# Reshaping a minibinder against a nucleotide-binding domain

The binder covers a surface made of several strands of the target, the loops beside them and a short helix near the start of the chain. This surface mixes hydrophobic side chains with polar and charged ones. The target is a nucleotide-binding domain-containing protein from Alphaproteobacteria, possibly just one domain of it, and the binder is an 80-residue miniprotein.

Target sequence: MHQPTVLRSLHLQSPTWQNAEHVSRNVQVFAEYCSSQYSITRHRISSGEALPPRGGLWFDVRVNKFQTVPNDCYVRWRITNTGAVAMALNKGCGGFEKPIDAYRRWESLEYRGVHMAEAFIIRKADNRLVGFSDPFYVVIQ

Starting binder: MKTIQKEKAKSKGKTYNFVLDEITFKAKGKEQKVYILLVRDPKTGGRGAINLNDAKELKLDPKNPKDFKKLVKLVLKALQ

Computed backbone of the complex, before any changes:
Amino acid sequence: MHQPTVLRSLHLQSPTWQNAEHVSRNVQVFAEYCSSQYSITRHRISSGEALPPRGGLWFDVRVNKFQTVPNDCYVRWRITNTGAVAMALNKGCGGFEKPIDAYRRWESLEYRGVHMAEAFIIRKADNRLVGFSDPFYVVIQ
Amino acid sequence: MKTIQKEKAKSKGKTYNFVLDEITFKAKGKEQKVYILLVRDPKTGGRGAINLNDAKELKLDPKNPKDFKKLVKLVLKALQ
């Protein structure tokens, strides 16, 4: 039996952590559009807002609506690319990525499609997941 | 963006959360919709994602609840 191609790529990336006793969903990703990684001018965008395939986004994360991530935790980012171009380039499955600056992560806008960013908050002392976000959707067209 | 379907389903003792999100945007004045299926292992926070606009071969309308249940079963089979 031939399994559909889209289902053959559906393997849940195993993280390096286990859940803590309580895992918060009160974790918010936000993003700012910039023409380049070091641009001074930034503007906030909404999840699902359509963007051109140029420039990039600085993703950042807050906990409990507006608080910074505690210093006894670290952050991992998962960027998932979808769409025909991403699949053709074998870029459809995302791993867990480190922040680039403090807890923030830069991603260039390259491929048309619908992509997403997720933040994971892990306690350093025991390497357990204490929170994670809903997806922040990125539409590139 | 809106979540239009949710389901919990079990395979081999593991429970998975399924969420179907609909993203609506305009391209050159024309409204377009994309459907993203998220499959989550709540124990680890691990997640898979499928863009259903890339899965036309399945011939399922994910907005139809009966078709969504069929989709969940297909994904569970693929996860084993």
């Amino acid at each position: 039996m031939h399994q559909p191609t889209v289902l053959r790529s559906l393997h849940l990336q195993s993280p390096t952590w286990q859940n803590a006793e309580h895992v918060s969903r009160n974790v918010q990703v936000f993003a700012e559009y910039c023409s380049s990684q070091y641009s001074i001018t930034r503007h906030r965008i909404s999840s699902g807002e359509a963007l051109p395939p140029r420039g990039g986004l600085w993703f950042d994360v807050r906990v409990n609506k507006f608080q910074t991530v505690p210093n006894d935790c670290y952050v991992r980012w998962r960027i998932t690319n979808t769409g025909a171009v991403a699949m053709a380039l074998n870029k459809g499955c995302g791993g867990f990525e480190k922040p680039i600056d403090a807890y923030r992560r830069w991603e260039s806008l390259e491929y048309r499609g619908v992509h997403m960013a997720e933040a994971f908050i892990i306690r350093k002392a025991d390497n357990r997941l204490v929170g994670f976000s809903d997806p922040f959707y990125v539409v590139i067209q | 963006m809106k979540t239009i379907q949710k389901e919990k389903a079990k395979s081999k003792g593991k429970t998975y959360n399924f969420v179907l999100d609909e993203i609506t945007f305009k391209a050159k004045g024309k409204e377009q919709k994309v459907y993203i299926l998220l499959v989550r292992d709540p124990k680890t926070g691990g997640r898979g994602a499928i863009n259903l606009n890339d899965a036309k071969e399945l011939k399922l309308d994910p907005k139809n609840p009966k078709d969504f249940k069929k989709l969940v079963k297909l994904v569970l089979k693929a996860l084993q």

All structures and effects on binding described here are computed, not measured. Each variant is built on and compared with the reference, the best design up to that point. Changes are always made in the binder.

## 1. Positions 38 and 47

This variant has asparagine in place of Leu38 and lysine in place of Arg47. On the third strand, Leu38 rests against target Met116 and Pro135; on the fourth, Arg47 forms a salt bridge with target Glu118.

The pair is expected to help and enters the reference. Asn38 hydrogen-bonds to target Tyr137, Lys47 makes a backbone hydrogen bond to target Arg78, and binder Arg40 takes over the salt bridge. An amide may suit this spot because it can pair with the tyrosine's hydroxyl.

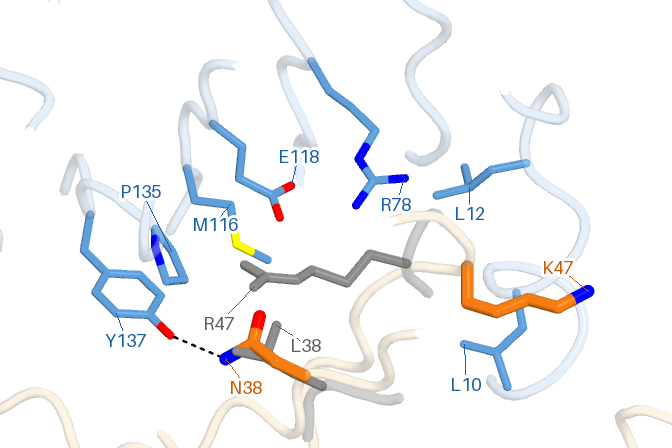
Lys47 and Asn38 near target Arg78, Met116, Glu118 and Tyr137, with old side chains gray, new ones orange and target residues blue. The close-ups each come from a single predicted structure, whose polar contacts are dashed; the text follows the consensus of the predictions, so the two can differ.

## 2. Positions 1, 26 and 43

Phenylalanine goes in place of Met1, histidine in place of Lys26 and glutamate in place of Lys43. The old residues meet target Tyr137, Gln141 and Asn19, respectively.

These changes are expected to hurt badly. All three partners remain, and Phe1 adds target Ser47, so the local contacts offer little explanation.

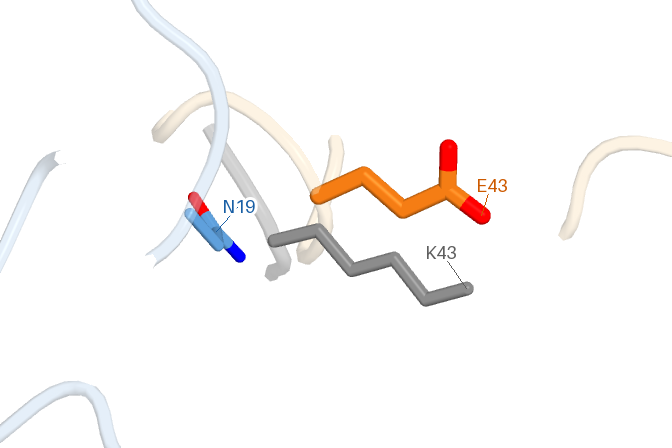
Glutamate in place of Lys43, beside target Asn19.

## 3. Positions 25, 38 and 78

Isoleucine comes in place of Phe25, alanine in place of Asn38 and tyrosine in place of Ala78. Phe25 covers target Val114 and Val139, Asn38 bonds to target Tyr137, and the helical Ala78 meets target Gln3 and Leu7.

The variant is expected to hurt considerably. Tyr78 adds target Leu10, but Ile25 gives up Val114 and Ala38 cannot keep the hydrogen bond. Those losses plausibly outweigh the gain.

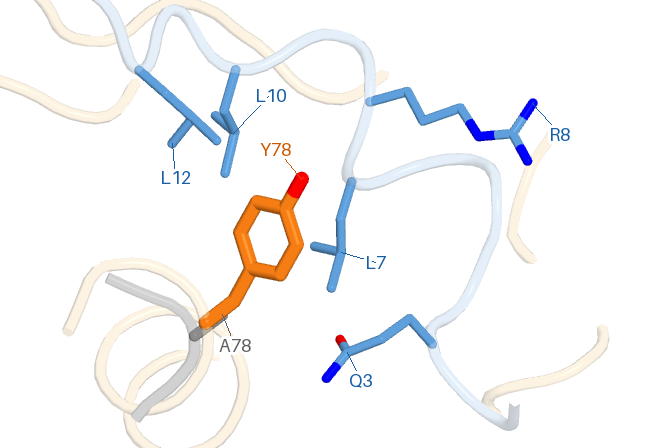
Tyrosine in place of Ala78, near target Gln3, Leu7 and Leu10.

## 4. Positions 42, 49 and 54

Here we have leucine in place of Pro42, threonine in place of Ala49 and phenylalanine in place of Asp54. Pro42 grazes target Val23 and Phe132, Ala49 touches target Met116, and Asp54 hydrogen-bonds to the backbone of target Gly83.

Together they are expected to help, and all three are kept. Leu42 makes a backbone hydrogen bond to target Asn19. Thr49 bonds to target Arg78 and adds Thr80, while Phe54 lies over target Gly83 and Ala84. Such small residues leave room for a flat ring, and the added coverage may explain the gain.

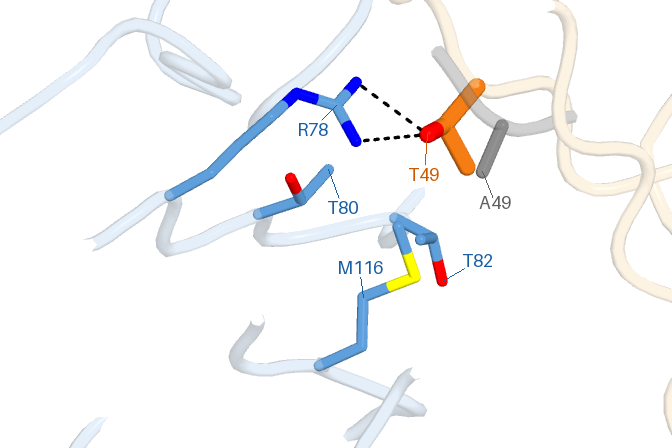
Threonine in place of Ala49, among target Arg78, Thr80, Thr82 and Met116.

## 5. Positions 38, 57 and 58

The changes are arginine in place of Asn38, alanine in place of Glu57 and glutamate in place of Leu58. Asn38 engages target Tyr137 and Met116, and both loop residues touch target Pro4.

This set is expected to hurt severely. Arg38 lies against target Met116 and Pro135 without the tyrosine bond, Ala57 loses contact, and Glu58 bonds to target His2. Giving up both Tyr137 and Pro4 is a likely cost.

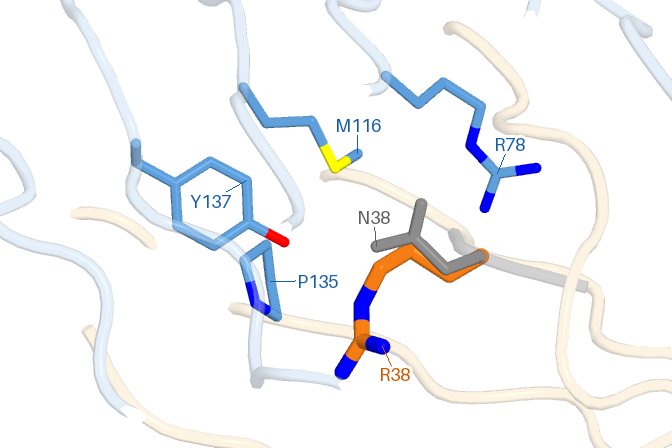
Arginine in place of Asn38, near target Met116, Pro135 and Tyr137.

## 6. Positions 7 and 47

This variant puts leucine in place of Glu7, which has no lasting target contact, and arginine in place of Lys47. In the current reference, Lys47 pairs backbones with target Gln13, touches Arg78 and Phe120, and forms a salt bridge with Glu118.

It is expected to hurt a great deal. Binder Leu7 stays off the interface, and Arg47 trades those contacts for a hydrogen bond to target Ser14. Positive charge alone seems insufficient here, although position 7 could also affect the binder's fold.

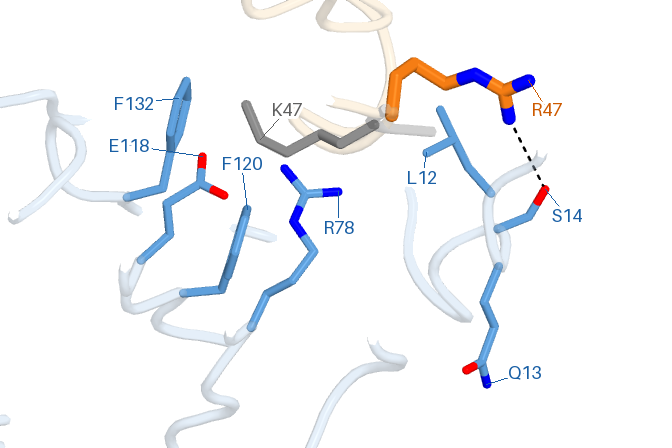
Arginine in place of Lys47, near target Gln13, Ser14, Arg78 and Glu118.

## 7. Positions 21, 49 and 79

Leucine stands in place of Asp21, valine in place of Thr49 and methionine in place of Leu79. Asp21 hydrogen-bonds to target Tyr137, Thr49 to target Arg78, and Leu79 rests on target Leu10 and Leu12.

The combination is expected to hurt heavily. Met79 keeps both leucines, but both hydrogen bonds vanish, and binder Ile23 and Ile36 leave Tyr137. A looser hold on that tyrosine may be responsible.

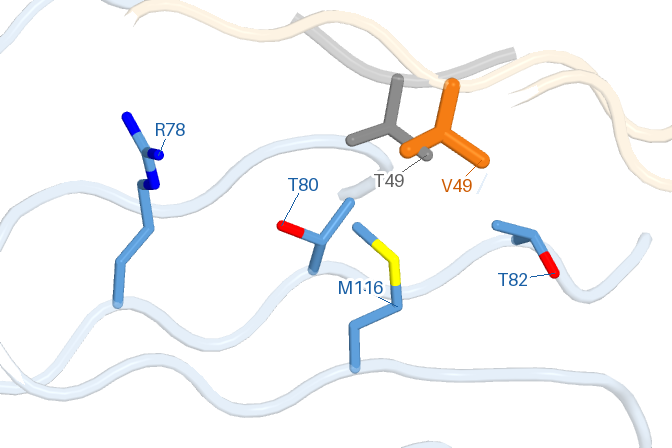
Valine in place of Thr49, among target Arg78, Thr80, Thr82 and Met116.

## 8. Positions 23 and 54

Phenylalanine goes in place of Ile23, which touches target Tyr137, and leucine in place of Phe54, which covers target Gly83 and Ala84.

The two are expected to hurt substantially. Phe23 adds target Val114 and Leu54 moves toward target Met87, while binder Val34 and Ile36 lose contacts. The larger ring at 23 may displace its neighbors, or leucine may cover the glycine poorly.

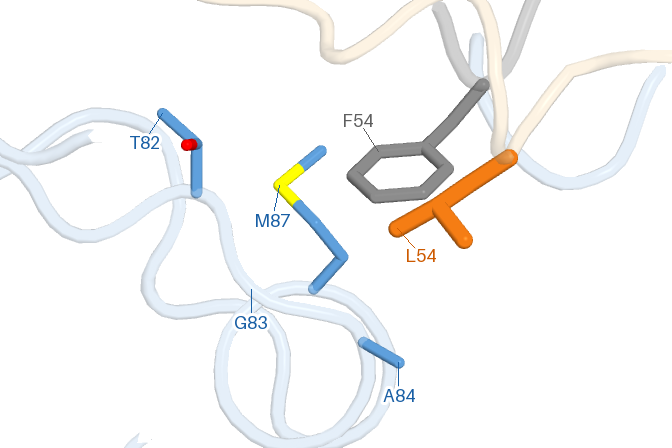
Leucine in place of Phe54, near target Gly83, Ala84 and Met87.

## 9. Positions 23, 27 and 47

Alanine comes in place of Ile23, threonine in place of Ala27 and isoleucine in place of Lys47. Their predecessors touch target Tyr137, brush target Gln141 and bridge to target Glu118, respectively.

These changes are expected to hurt greatly. The binder shifts position: Ala23 meets target Val114, Thr27 skims Arg112, and Ile47 turns to Leu12. Losing two anchoring side chains probably permits the slide.

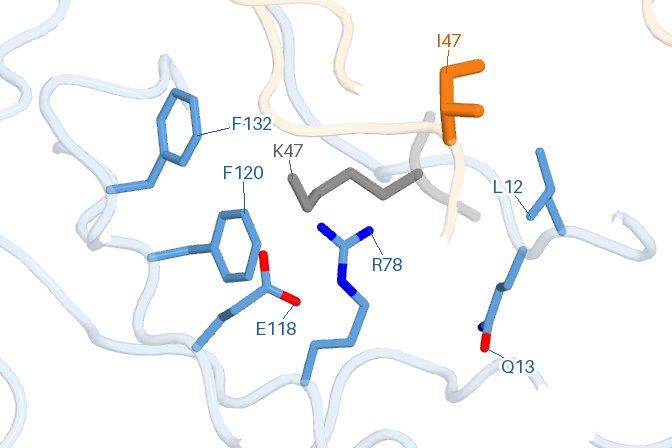
Isoleucine in place of Lys47, near target Leu12, Gln13, Arg78 and Glu118.

## 10. Positions 41, 48 and 49

This variant has glutamate in place of Asp41, alanine in place of Gly48 and histidine in place of Thr49. The first two only skim the target around Leu12, while Thr49 engages target Arg78, Thr80 and Met116.

The trio is expected to help and is carried forward. Glu41 remains peripheral, Ala48 nestles against target Leu10 and Leu12, and His49 spans target Thr82, Gly92 and Met116. The methyl group and ring probably fill spare space, and threonine's bond to Arg78 appears dispensable.

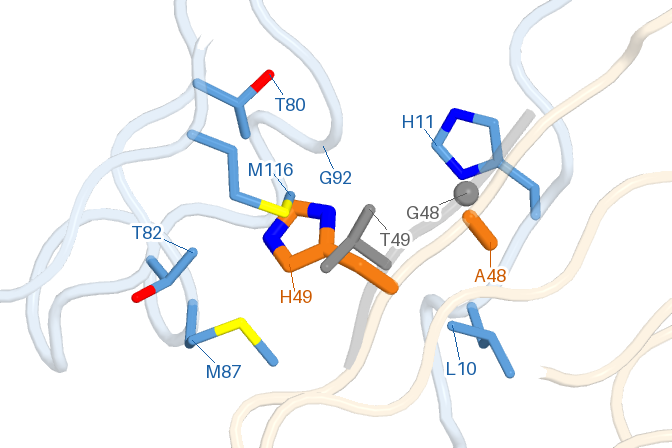
Histidine in place of Thr49 and alanine in place of Gly48, near target Leu10, Thr82, Gly92 and Met116.

## 11. Positions 57 and 58

Tyrosine goes in place of Glu57 and phenylalanine in place of Leu58. Glu57 now hydrogen-bonds to the backbone of target Thr5 and Val6, and Leu58 touches target Pro4 and Val6.

Both together are expected to hurt badly. Tyr57 merely brushes target Gln3, and Phe58 finds no steady partner. A carboxylate suits the exposed backbone amides at the start of a helix, a role these rings probably cannot fill.

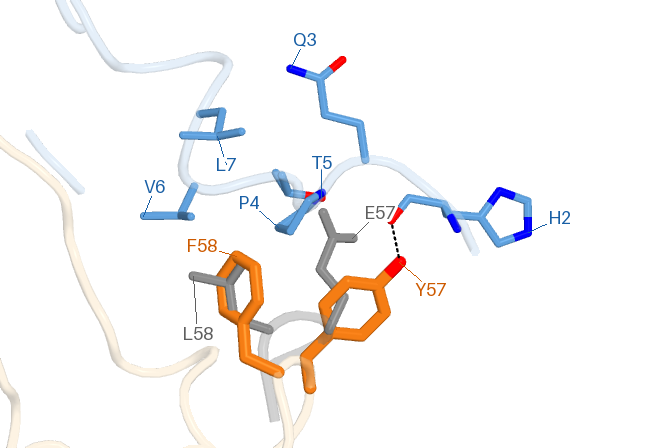
Tyrosine in place of Glu57 and phenylalanine in place of Leu58, near target Gln3, Pro4, Thr5 and Val6.

## 12. Positions 46 and 47

Leucine appears in place of Gly46, which skims target Leu12 through Pro15, and in place of Lys47, the partner of target Gln13, Cys93 and Glu118.

The variant is expected to hurt severely. Leu46 reaches target Leu12 and Leu47 meets target Arg78, but the salt bridge and backbone pairing disappear. Hydrophobic contact seems a poor substitute for them.

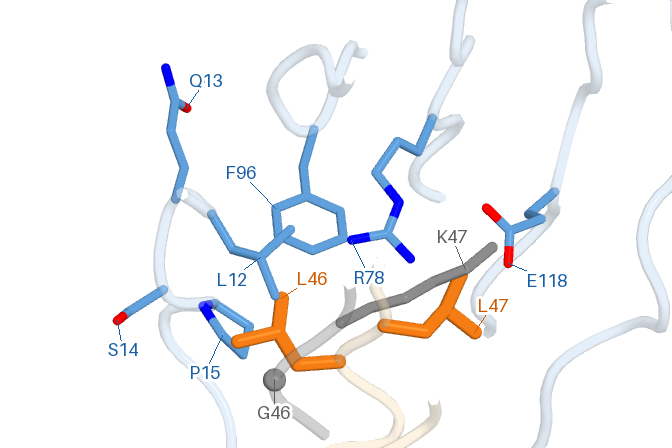
Leucine in place of both Lys47 and Gly46, near target Leu12, Gln13, Arg78 and Glu118.

## 13. Positions 42 and 78

Serine comes in place of Leu42, whose backbone bonds to target Asn19, and isoleucine in place of Ala78, which touches target Leu7.

This pair is expected to hurt considerably. Ser42 keeps the bond and Ile78 adds target Gln3, but binder Glu57 loses its bond to target Val6. Extra bulk at 78 may nudge the target's helix, though the evidence is indirect.

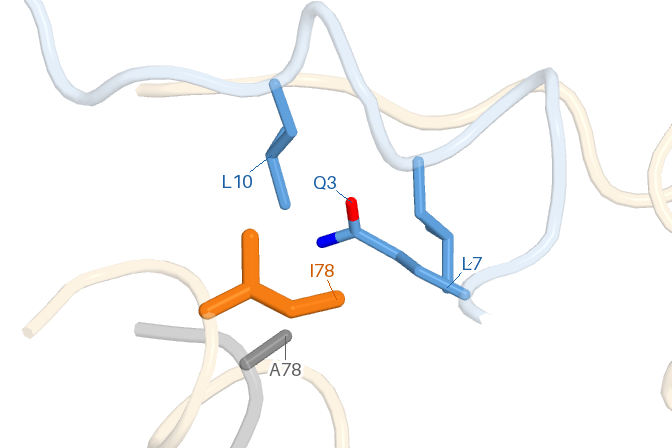
Isoleucine in place of Ala78, near target Gln3, Leu7 and Leu10.

## 14. Positions 46, 49 and 51

The changes are isoleucine in place of Gly46, alanine in place of His49 and leucine in place of Asn51. Gly46 lies near target Pro15, His49 covers target Thr82, Gly92 and Met116, and Asn51 hydrogen-bonds to Thr82.

They are expected to hurt a great deal. Ile46 adds little, Ala49 retains only Met116, and Leu51 touches Thr82 without bonding. The weakened grip on that threonine is a likely cause.

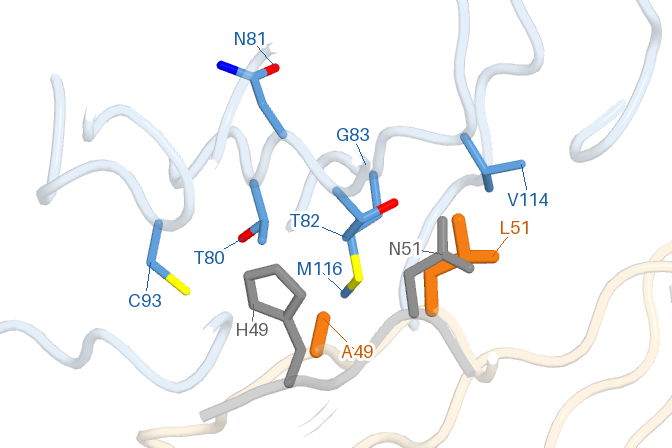
Alanine in place of His49 and leucine in place of Asn51, near target Thr80, Thr82 and Met116.

## 15. Positions 21, 26 and 48

Arginine stands in place of Asp21, aspartate in place of Lys26 and leucine in place of Ala48. Asp21 bonds to target Tyr137, the backbone of Lys26 to target Gln141, and Ala48 fits against target Leu10 and Leu12.

The set is expected to hurt heavily. The binder cannot be placed reliably, so the new contacts are unknown. Crowding at 48 and the two charge reversals are all candidates.

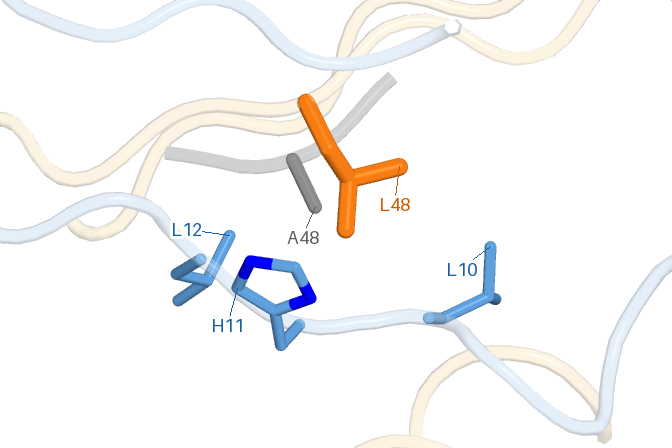
Leucine in place of Ala48, beside target Leu10, His11 and Leu12.

## 16. Positions 46 and 49

Tyrosine goes in place of Gly46, which skims target Leu12 through Pro15, and serine in place of His49, which spans target Thr82, Gly92 and Met116.

This variant is expected to hurt greatly. Tyr46 hardly engages the target, and Ser49 keeps only Met116. Binder Lys47 loses its backbone pairing with target Gln13, as in variants 12 and 14, suggesting that glycine allows the local shape this pairing needs.

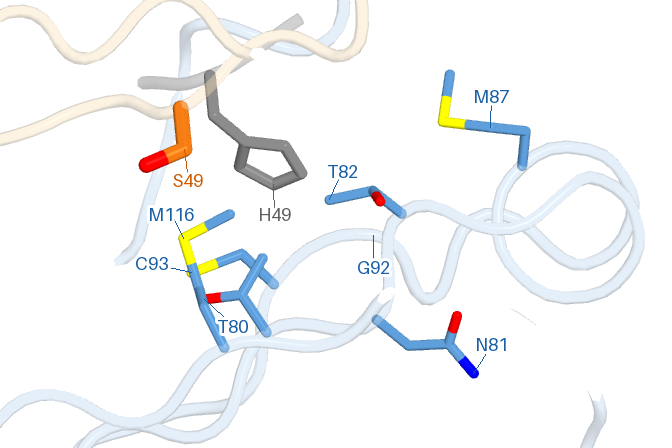
Serine in place of His49, near target Thr82, Gly92 and Met116.

## 17. Positions 21 and 23

Here we have tyrosine in place of Asp21 and lysine in place of Ile23. Both old residues contact target Tyr137, and Ile23 also meets target Gly48.

The pair is expected to hurt severely, and no dependable arrangement of the complex emerges. Bulk and positive charge may disrupt the fit around the tyrosine.

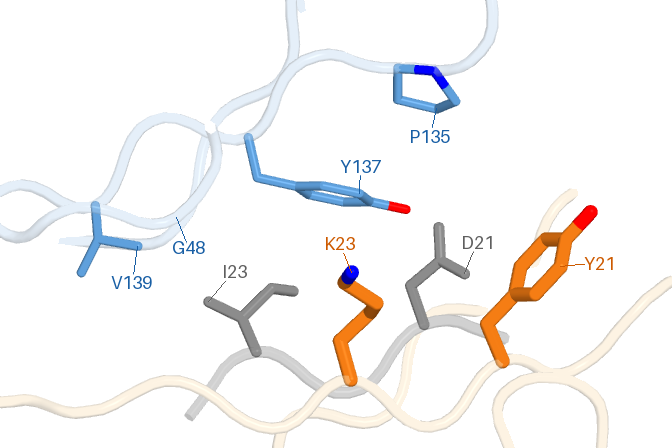
Lysine in place of Ile23 and tyrosine in place of Asp21, near target Gly48, Tyr137 and Val139.

## 18. Positions 1, 26 and 39

Leucine comes in place of Met1, threonine in place of Lys26 and serine in place of Val39. The old residues touch target Tyr137, bond to target Gln141 and graze target Leu12, respectively.

Together they are expected to hurt substantially. The first two contacts survive, but Ser39 leaves the interface, the binder shifts and its Lys47 loses target Gln13. Serine may support the binder's strand less well, but the contacts leave the cause open.

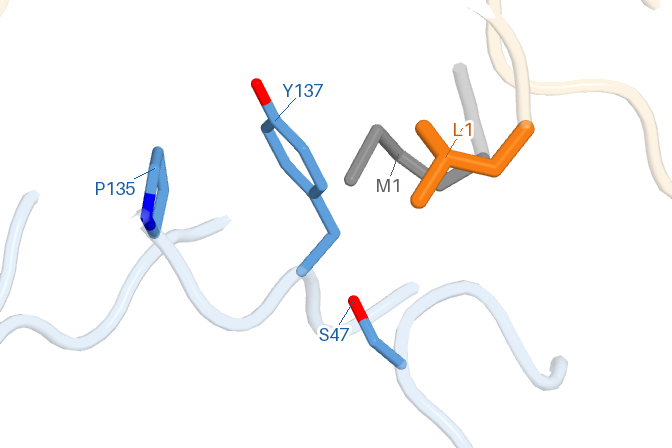
Leucine in place of Met1, near target Ser47, Pro135 and Tyr137.

## 19. Positions 36, 40 and 75

This variant has tyrosine in place of both Ile36 and Arg40, and isoleucine in place of Val75. Ile36 meets target Thr82 and Tyr137, Arg40 rests on target Phe132 near Arg25, and Val75 brushes target Leu7 and Leu10.

It is expected to hurt badly, with the binder's placement left uncertain. The larger side chains may overfill the interface, though no contacts are available to confirm this.

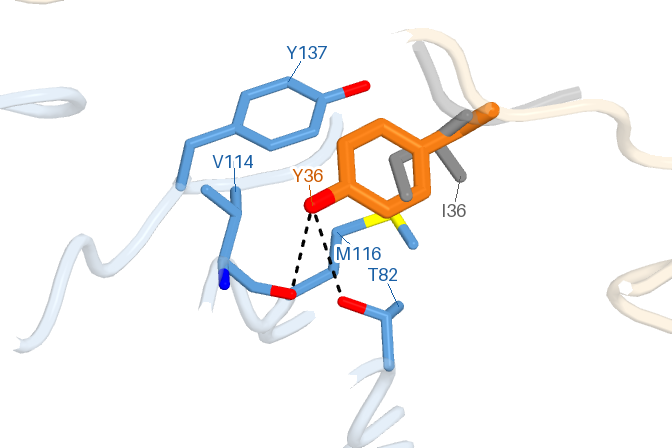
Tyrosine in place of Ile36, among target Thr82, Val114, Met116 and Tyr137.

## The resulting design

Variant 10 is the best overall and is predicted to bind far better than the start, with a confidently modelled interface. It carries Asn38, Glu41, Leu42, Lys47, Ala48, His49 and Phe54. These arrived in groups, so none can take individual credit.

Final binder: MKTIQKEKAKSKGKTYNFVLDEITFKAKGKEQKVYILNVRELKTGGKAHINLNFAKELKLDPKNPKDFKKLVKLVLKALQ

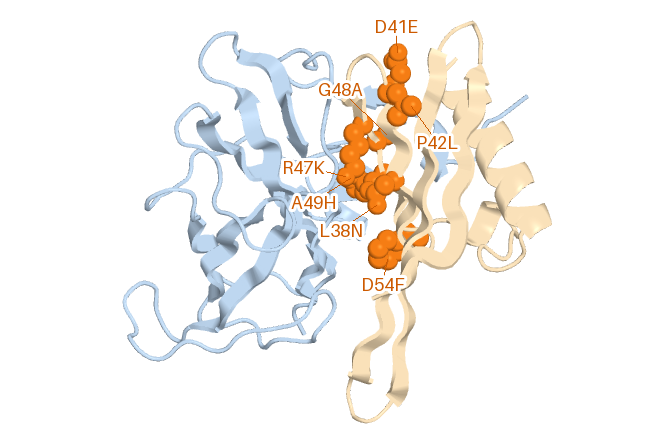
The whole final complex, with the target pale blue, the binder pale orange and side chains that differ from the start as orange spheres.

## What this target wants

Around target Tyr137, the predictions favor compact hydrogen-bonding groups at binder positions 21 and 38, aspartate and asparagine, flanked by Ile23 and Ile36. Along the binder's fourth strand, they favor glycine at 46, lysine at 47 facing target Glu118, a small alanine at 48 against target Leu10 and Leu12, and His49 and Asn51 around target Thr82. In the following loop, they favor an aromatic ring at 54 over target Gly83 and Ala84, with Glu57 and Leu58 holding the start of the target's helix.

The predictions argue against variants that replace these polar partners with hydrophobic residues, enlarge positions 46 or 78, grow 48 to leucine, or trim His49. Overall, they favor modest filling of gaps while the polar contacts with target Gln13, Thr82, Glu118 and Tyr137 stay intact.